Client: Which surface of the target, an endonuclease, does this nanobody cover?

Consultant: A helix, the proline-rich loop after it, and a loop near the N-terminus. All structures and binding effects here are computational predictions, with no experimental measurements.

Client: The target sequence is: MKIVWHSLPDFPDYEINRMGQIRRKSTGRVLKPFDDRRGYLRVSLNGKNVKVHILVAKMFVPNPHGYPIVDHKKGNKHDNRASQLEWCTIAENTRRAHALGLYPPPQEER

The starting nanobody, numbered sequentially rather than by an antibody scheme, is: QVQLQESGGGLVQPGGSLRLSCAASGTAPLSFNVGWYRQAPGKERELVASISFAGNTKYAESVEGRFTISRDNVKNTLYLQMNSLKPEDTAMYYCRDVFRKSWGQGTQVTVSS

Predicted complex (target, then binder):
Amino acid sequence: MKIVWHSLPDFPDYEINRMGQIRRKSTGRVLKPFDDRRGYLRVSLNGKNVKVHILVAKMFVPNPHGYPIVDHKKGNKHDNRASQLEWCTIAENTRRAHALGLYPPPQEER
Amino acid sequence: QVQLQESGGGLVQPGGSLRLSCAASGTAPLSFNVGWYRQAPGKERELVASISFAGNTKYAESVEGRFTISRDNVKNTLYLQMNSLKPEDTAMYYCRDVFRKSWGQGTQVTVSS
């Protein structure tokens, strides 16, 4: 599979590909993402910490309905390939997370 | 802020072709996700085609194979090439900048003998 790199319009010194890799344009150095407290991978672009999956979805995943959430289709927050991301509603994001066991059930007793 | 202006609509015979353009004006370019939508009288506005910044496309089933969406990120312009037009394609056509939630004023396409 051939990897094509695209300039990020909001961060023109950086490029991104559909596999979720981000590199500095001038050196070709691929950045190492860091995990936030919630499991999402982030990179620092010109001193701003941005979520990798958001960048990938904005560049590579059509959003014809204008949905607000980028979600991981299989719940793996470290898998930021464009093929693994979709735009969805808040309700669909919550329902999928519950179906995948990412949230504990509500507990009132005890 | 961005203002969108569609052009290229008109009256055409069945089987004909039109090319729609959507130009962004103001201080910002077209954003990451843009698309064409249409609304016939008495119907809800529906997706025609959308395109991501990198050029990935999605088409409504009714237009796939006949319409081609494209964008020119240098000219900041969105296009829709419409071929093999049918009377059912008659509608007001709108471009949309999805992230800015901006719509154009629309351009009328009428397919009639």
């Amino acid at each position: 599979m051939k990897i094509v790199w695209h300039s990020l319009p909001d961060f023109p010194d950086y490029e991104i590909n559909r596999m979720g890799q981000i590199r500095r344009k001038s050196t070709g150095r691929v950045l190492k993402p860091f995990d936030d407290r919630r499991g999402y991978l982030r990179v620092s672009l010109n001193g701003k910490n941005v979520k990798v999956h958001i960048l990938v979805a904005k560049m590579f995943v059509p959003n014809p309905h204008g949905y607000p959430i980028v979600d991981h289709k299989k719940g793996n927050k470290h898998d930021n390939r464009a093929s693994q991301l979709e735009w969805c509603t808040i309700a669909e994001n919550t329902r999928r997370a519950h179906a995948l066991g990412l949230y504990p059930p509500p507990q009132e007793e005890r | 802020q961005v203002q969108l202006q569609e052009s290229g609509g008109g009256l055409v015979q069945p089987g004909g072709s039109l090319r729609l353009s959507c130009a962004a004006s103001g201080t910002a370019p077209l954003s990451f996700n843009v698309g064409w939508y249409r609304q016939a009288p008495g119907k809800e506005r529906e997706l025609v085609a959308s395109i991501s910044f990198a050029g990935n496309t999605k088409y409504a089933e009714s237009v796939e194979g006949r319409f081609t969406i494209s964008r020119d990120n240098v000219k900041n312009t969105l296009y829709l090439q419409m071929n093999s037009l049918k009377p059912e394609d008659t509608a007001m056509y709108y471009c949309r900048d999805v992230f800015r939630k901006s719509w154009g004023q629309g351009t009328q396409v009428t397919v009639s003998s």

Does Phe32→Arg + Ser50→His bind less or more avidly?

Consultant: Far less avidly, by prediction. Phe32 in CDR1 rests on the target's Pro9, Asp10, Lys58 and Met59, and Ser50 in CDR2 on its Pro64. The variant has no reliable pose, so the cause is unclear.

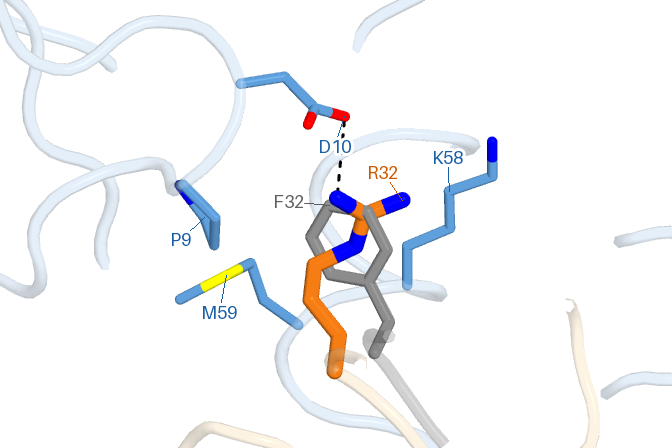
Phe32→Arg by target Pro9 and Met59, with old side chain gray, new orange and target residues blue. The close-ups each come from a single predicted structure, whose polar contacts are dashed; the text counts only contacts that most of the models share.

Client: Would Asn33→Leu + Phe99→Leu strengthen the grip?

Consultant: No, the predicted grip weakens sharply, and the pose is uncertain. Asn33 hydrogen-bonds to target backbone, which leucine's side chain cannot do. Phe99 in CDR3 lies against target Lys58 and Trp87.

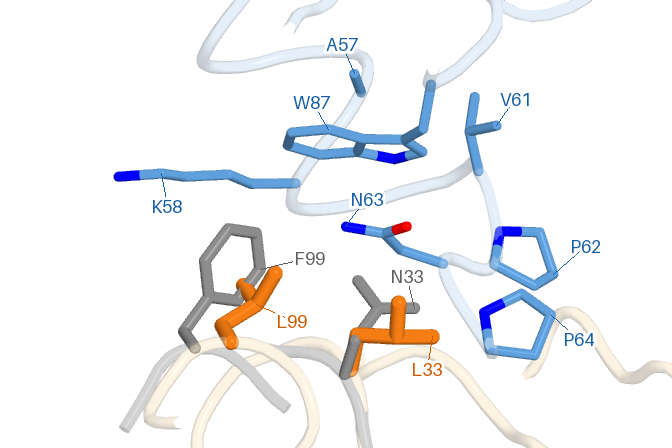
Asn33→Leu + Phe99→Leu overlaid on the earlier pose, near target Asn63 and Trp87.

Client: Does Phe32→Tyr + Asn56→Asp make a stronger or weaker binder?

Consultant: Stronger, as modelled, and it becomes the running best. Tyr32 keeps the ring's contacts and adds a hydrogen bond to target Asp10. Asp56 in CDR2 stays on target Phe60 and Pro62 and gains a salt bridge with Arg18. Either could account for the gain.

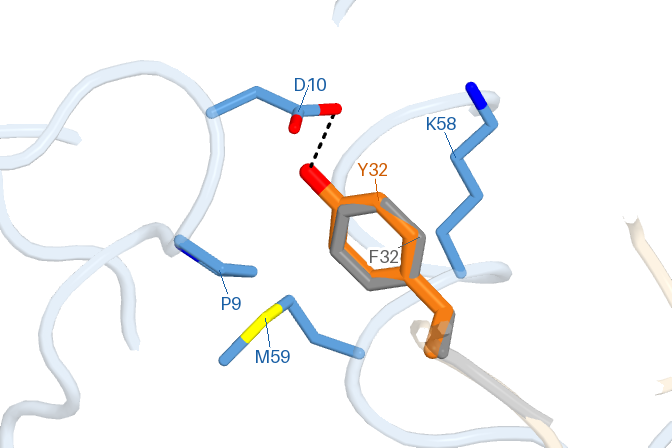
Phe32→Tyr beside target Pro9 and Asp10.

Client: How does Tyr32→Glu + Lys58→Val alter the interaction?

Consultant: It is predicted to be about unaltered, so the running best stands. Glu32 loses target Met59 and sits near the like-charged Asp10, while the binder's residue 58 still touches Pro62. CDR3 gains contacts, which may compensate.

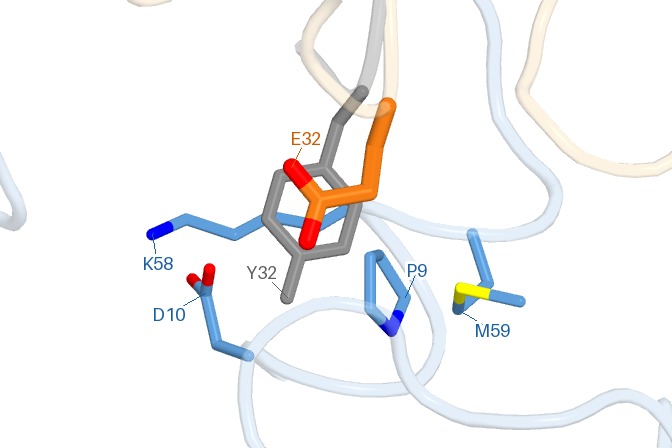
Tyr32→Glu near target Asp10 and Lys58.

Client: Phe53→Leu + Thr57→Asp: keep or toss?

Consultant: Toss; predicted binding worsens greatly. Leu53 in CDR2 retains the contacts with target Pro9 and Met59, and residue 57 still only grazes Pro62. The contacts don't explain the drop.

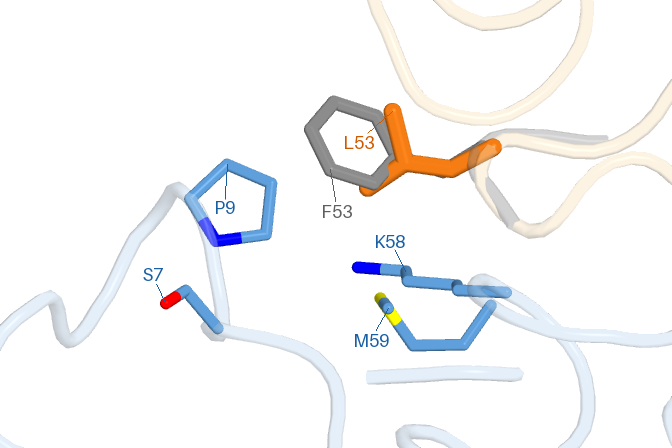
Phe53→Leu by target Pro9 and Met59.

Client: Is the effect of Tyr32→Arg + Ala54→Ile on affinity positive, negative or null?

Consultant: Strongly negative in the model, with no dependable pose. Ala54 sits against target His6 and Phe60, where isoleucine may be too bulky, but arginine at 32 is equally suspect.

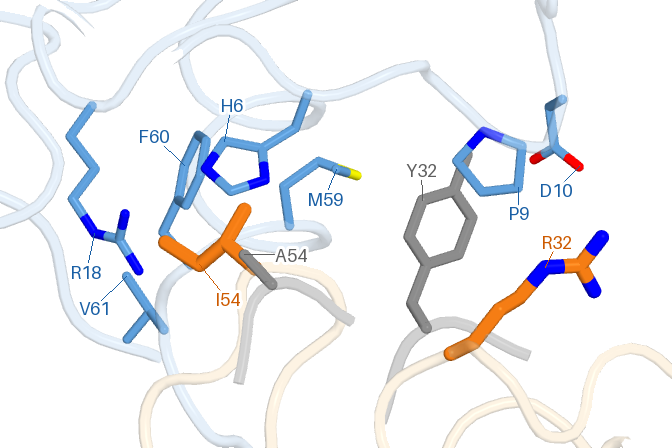
Tyr32→Arg + Ala54→Ile overlaid on the earlier pose, near target Asp10 and Phe60.

Client: Does Ser52→Thr + Phe53→Tyr bind less or more avidly than the running best?

Consultant: More avidly, by prediction, so both carry forward. Thr52 keeps its hydrogen bond to the backbone of target Met59 and now nestles along Met59 through Pro62, plausibly thanks to its extra methyl. Tyr53 still covers Pro9 and Met59.

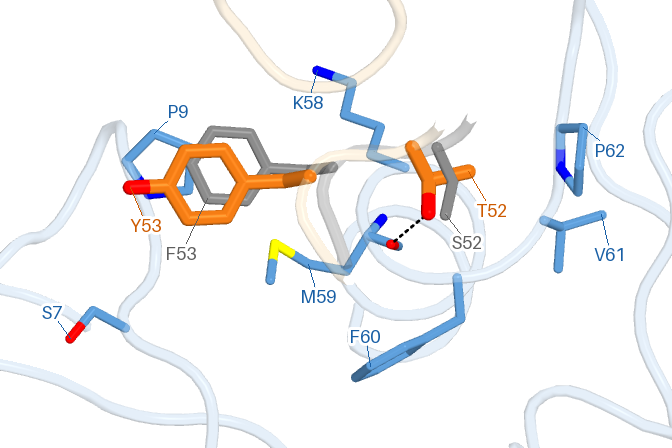
Ser52→Thr + Phe53→Tyr around target Pro9, Met59 and Pro62.

Client: Would Tyr32→Lys + Thr57→Ile tighten the grip?

Consultant: No, the computed grip is much weaker. Lys32 forms a salt bridge with target Asp10 but loses Met59, while Ile57 hardly reaches Pro62. Charge pairing may be a poor substitute for the ring.

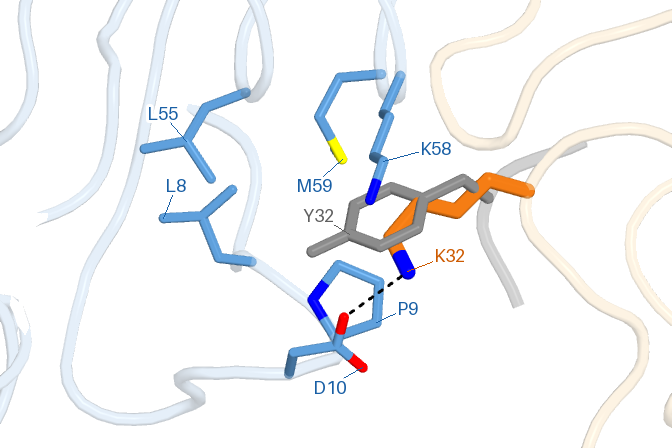
Tyr32→Lys near target Asp10 and Met59.

Client: Would you call Tyr32→Ser + Thr52→Ser stronger or weaker?

Consultant: Much weaker, as modelled. Ser32 hydrogen-bonds to the backbone of target Lys58 but leaves Pro9, Asp10 and Met59. Ser52 gives up Val61 and Pro62, and Phe99 loses its contacts too. The smaller side chains probably cover too little.

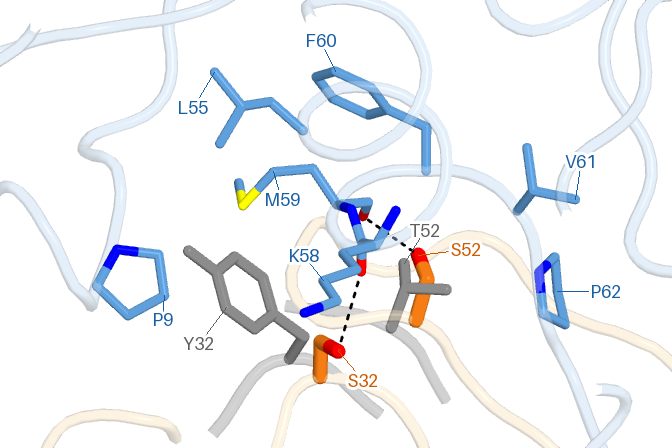
Tyr32→Ser + Thr52→Ser near target Lys58 and Met59.

Client: What does Asn33→Gln + Val98→Ile do to the interaction?

Consultant: It enhances the predicted interaction, giving a new running best. The longer Gln33 hydrogen-bonds to the backbone of target Ala57, Lys58, Val61 and Asn63, where the helix ends. Ile98 in CDR3 settles onto Asn63, which valine only brushed. CDR2 loses some contact, but the pair apparently outweighs that.

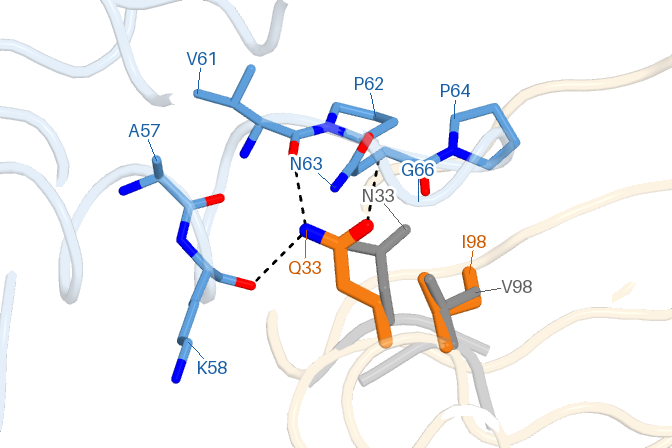
Asn33→Gln + Val98→Ile around target Ala57, Val61 and Asn63.

Client: Keep or toss Gln33→Asn + Thr52→Phe?

Consultant: Toss; computed binding falls steeply, and no pose is trustworthy. Asparagine at 33 served in earlier designs, so suspicion falls on Phe52, which lacks the hydroxyl for target Met59 and may crowd it.

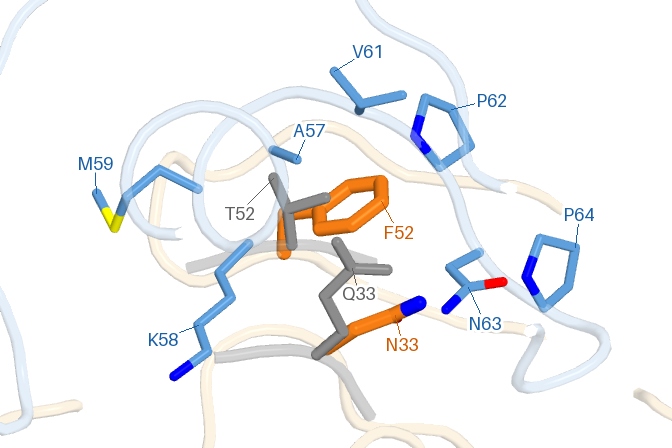
Gln33→Asn + Thr52→Phe near target Met59 and Val61.

Client: Is Tyr32→Val + Gln33→Tyr positive, negative or null for affinity?

Consultant: Very negative, by prediction. Val32 loses target Asp10, and Tyr33 keeps only the Asn63 hydrogen bond while lying along Pro62 to Pro64. Ile98 and Phe99 also come off Asn63.

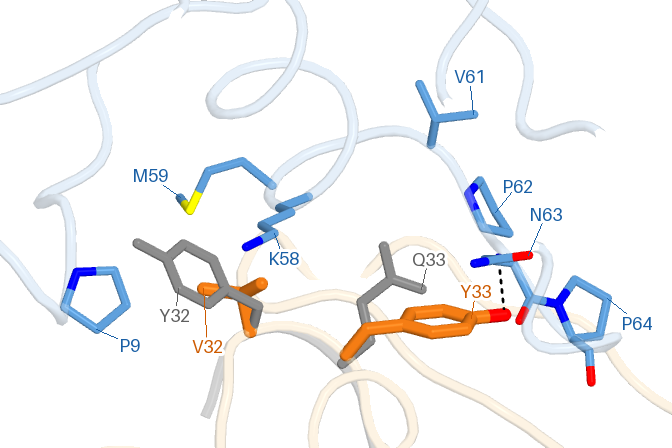
Tyr32→Val + Gln33→Tyr by target Pro9 and Asn63.

Client: Does Ala54→Pro + Phe99→Leu bind less or more avidly?

Consultant: About equally in the model, so neither is kept. Pro54 adds target Met59 to His6 and Phe60, though Thr52 loses its hydrogen bond. Leu99 matches phenylalanine's contacts, hinting that Asn33→Leu was the trouble in the earlier pairing.

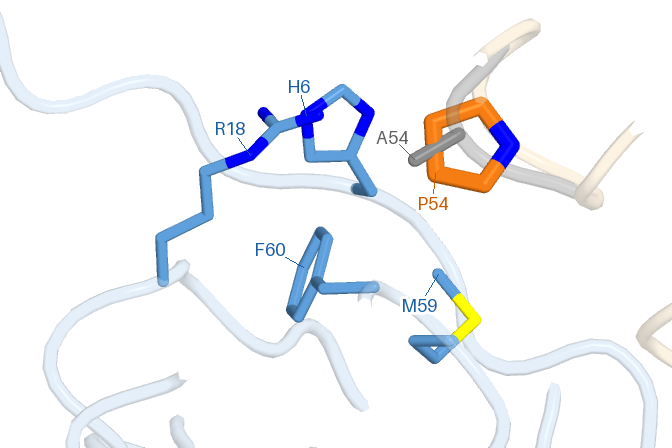
Ala54→Pro against target His6, Met59 and Phe60.

Client: Would Asp56→Ile + Arg96→Tyr strengthen the grip?

Consultant: No, predicted binding stays roughly where it is. Ile56 gives up the salt bridge to target Arg18 but stays on Phe60 and Pro62, so that bridge seems dispensable. Arg96 in CDR3 only skims the target, and Tyr96 makes no lasting contact.

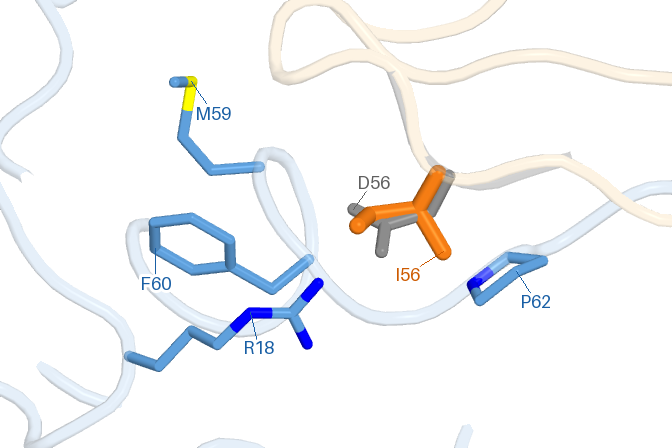
Asp56→Ile near target Arg18, Phe60 and Pro62.

Client: Is Tyr53→Ser + Ile98→Met a stronger or weaker binder?

Consultant: Weaker, as computed. Ser53 no longer reaches target Pro9, Met98 moves from Asn63 to Pro64, and Asp56 slips off Phe60 and Pro62. Lost nonpolar contact is a plausible cause.

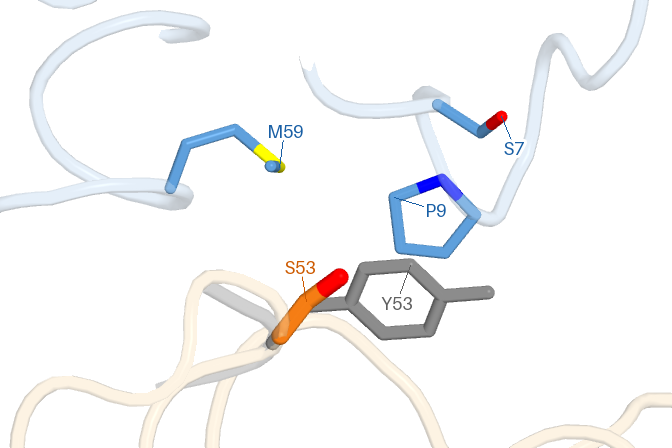
Tyr53→Ser by target Pro9 and Met59.

Client: How does Asp56→Arg + Phe99→Ile change the interaction?

Consultant: The modelled interaction is diminished. Arg56 brings positive charge close to target Arg18, which probably repels it, and loses Phe60. Ile99 loses Asn63, and Thr52 lets go of Met59.

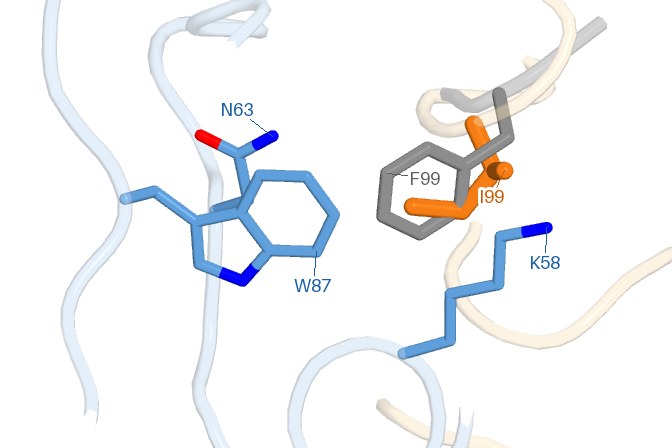
Phe99→Ile near target Lys58, Asn63 and Trp87.

Client: Gln33→Trp + Asp56→Met: keep or toss?

Consultant: Either; predicted binding is about the same, and the running best stays. Trp33 retains only the hydrogen bond to target Lys58, but leans on Lys58, Asn63 and Trp87, perhaps offsetting the loss. Met56 covers Phe60 and Pro62 without the salt bridge.

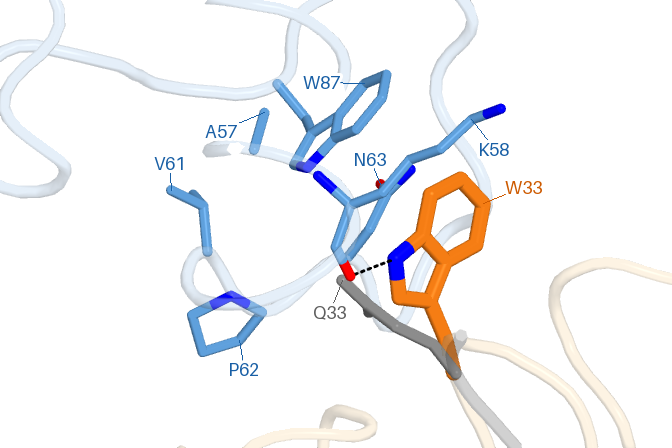
Gln33→Trp among target Lys58, Asn63 and Trp87.

Client: Is the effect of Tyr32→Gly + Phe99→Ala positive, negative or null?

Consultant: Negative, by prediction. Gly32 scarcely meets target Lys58, and Ala99 has no stable contact. Removing both rings uncovers Pro9, Met59 and Trp87, which likely explains the decline.

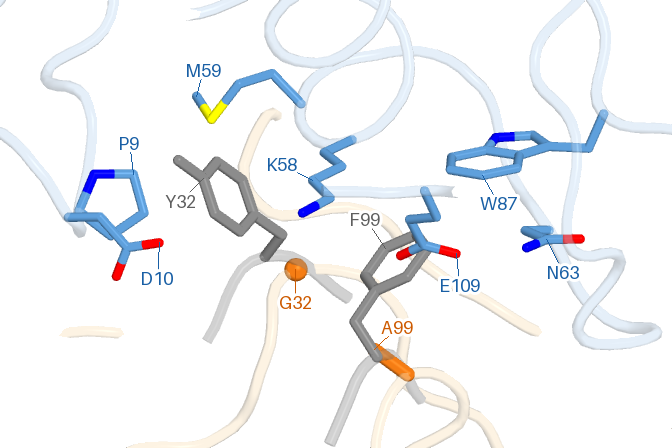
Tyr32→Gly + Phe99→Ala near target Pro9, Met59 and Trp87.

Client: Which design comes out best overall?

Consultant: The one carrying Phe32→Tyr + Asn33→Gln + Ser52→Thr + Phe53→Tyr + Asn56→Asp + Val98→Ile. It is predicted to bind far better than the start, with a confidently modelled interface. Its sequence is: QVQLQESGGGLVQPGGSLRLSCAASGTAPLSYQVGWYRQAPGKERELVASITYAGDTKYAESVEGRFTISRDNVKNTLYLQMNSLKPEDTAMYYCRDIFRKSWGQGTQVTVSS

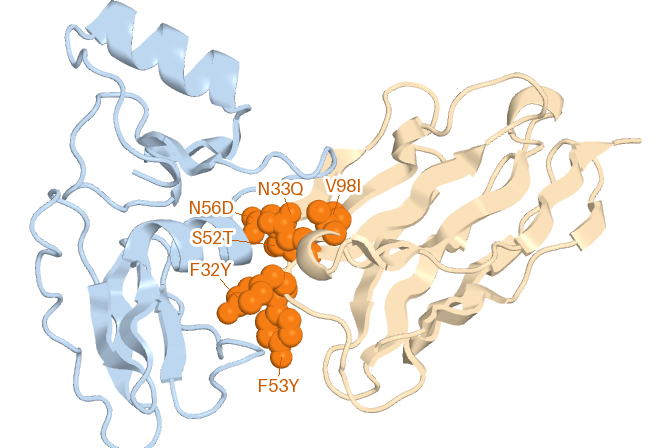
The final complex, target pale blue and binder pale orange, with side chains that differ from the start as orange spheres.

Client: So what does this target want from a binder?

Consultant: The predictions favor covering its nonpolar patches while hydrogen-bonding to its exposed backbone. That means tyrosines at binder positions 32 and 53 over target Pro9 and Met59, with Tyr32 also bonding to Asp10. Glutamine at 33 and threonine at 52 suit the backbone at the helix end, though tryptophan at 33 appears tolerated.

Position 54 suits compact alanine or proline, and 56 takes aspartate or a nonpolar side chain over target Phe60 and Pro62. Isoleucine at 98 meets Asn63, while phenylalanine or leucine at 99 covers target Lys58 and Trp87. Framework Tyr37 and Leu47 hold the target's Pro64 in both the starting and final designs.

The predictions argue against positive or very small side chains at 32, leucine at 33, bulk at 52, losing the ring at 53, and positive charge at 56. Because every step pairs two replacements, these single-position preferences remain inferences.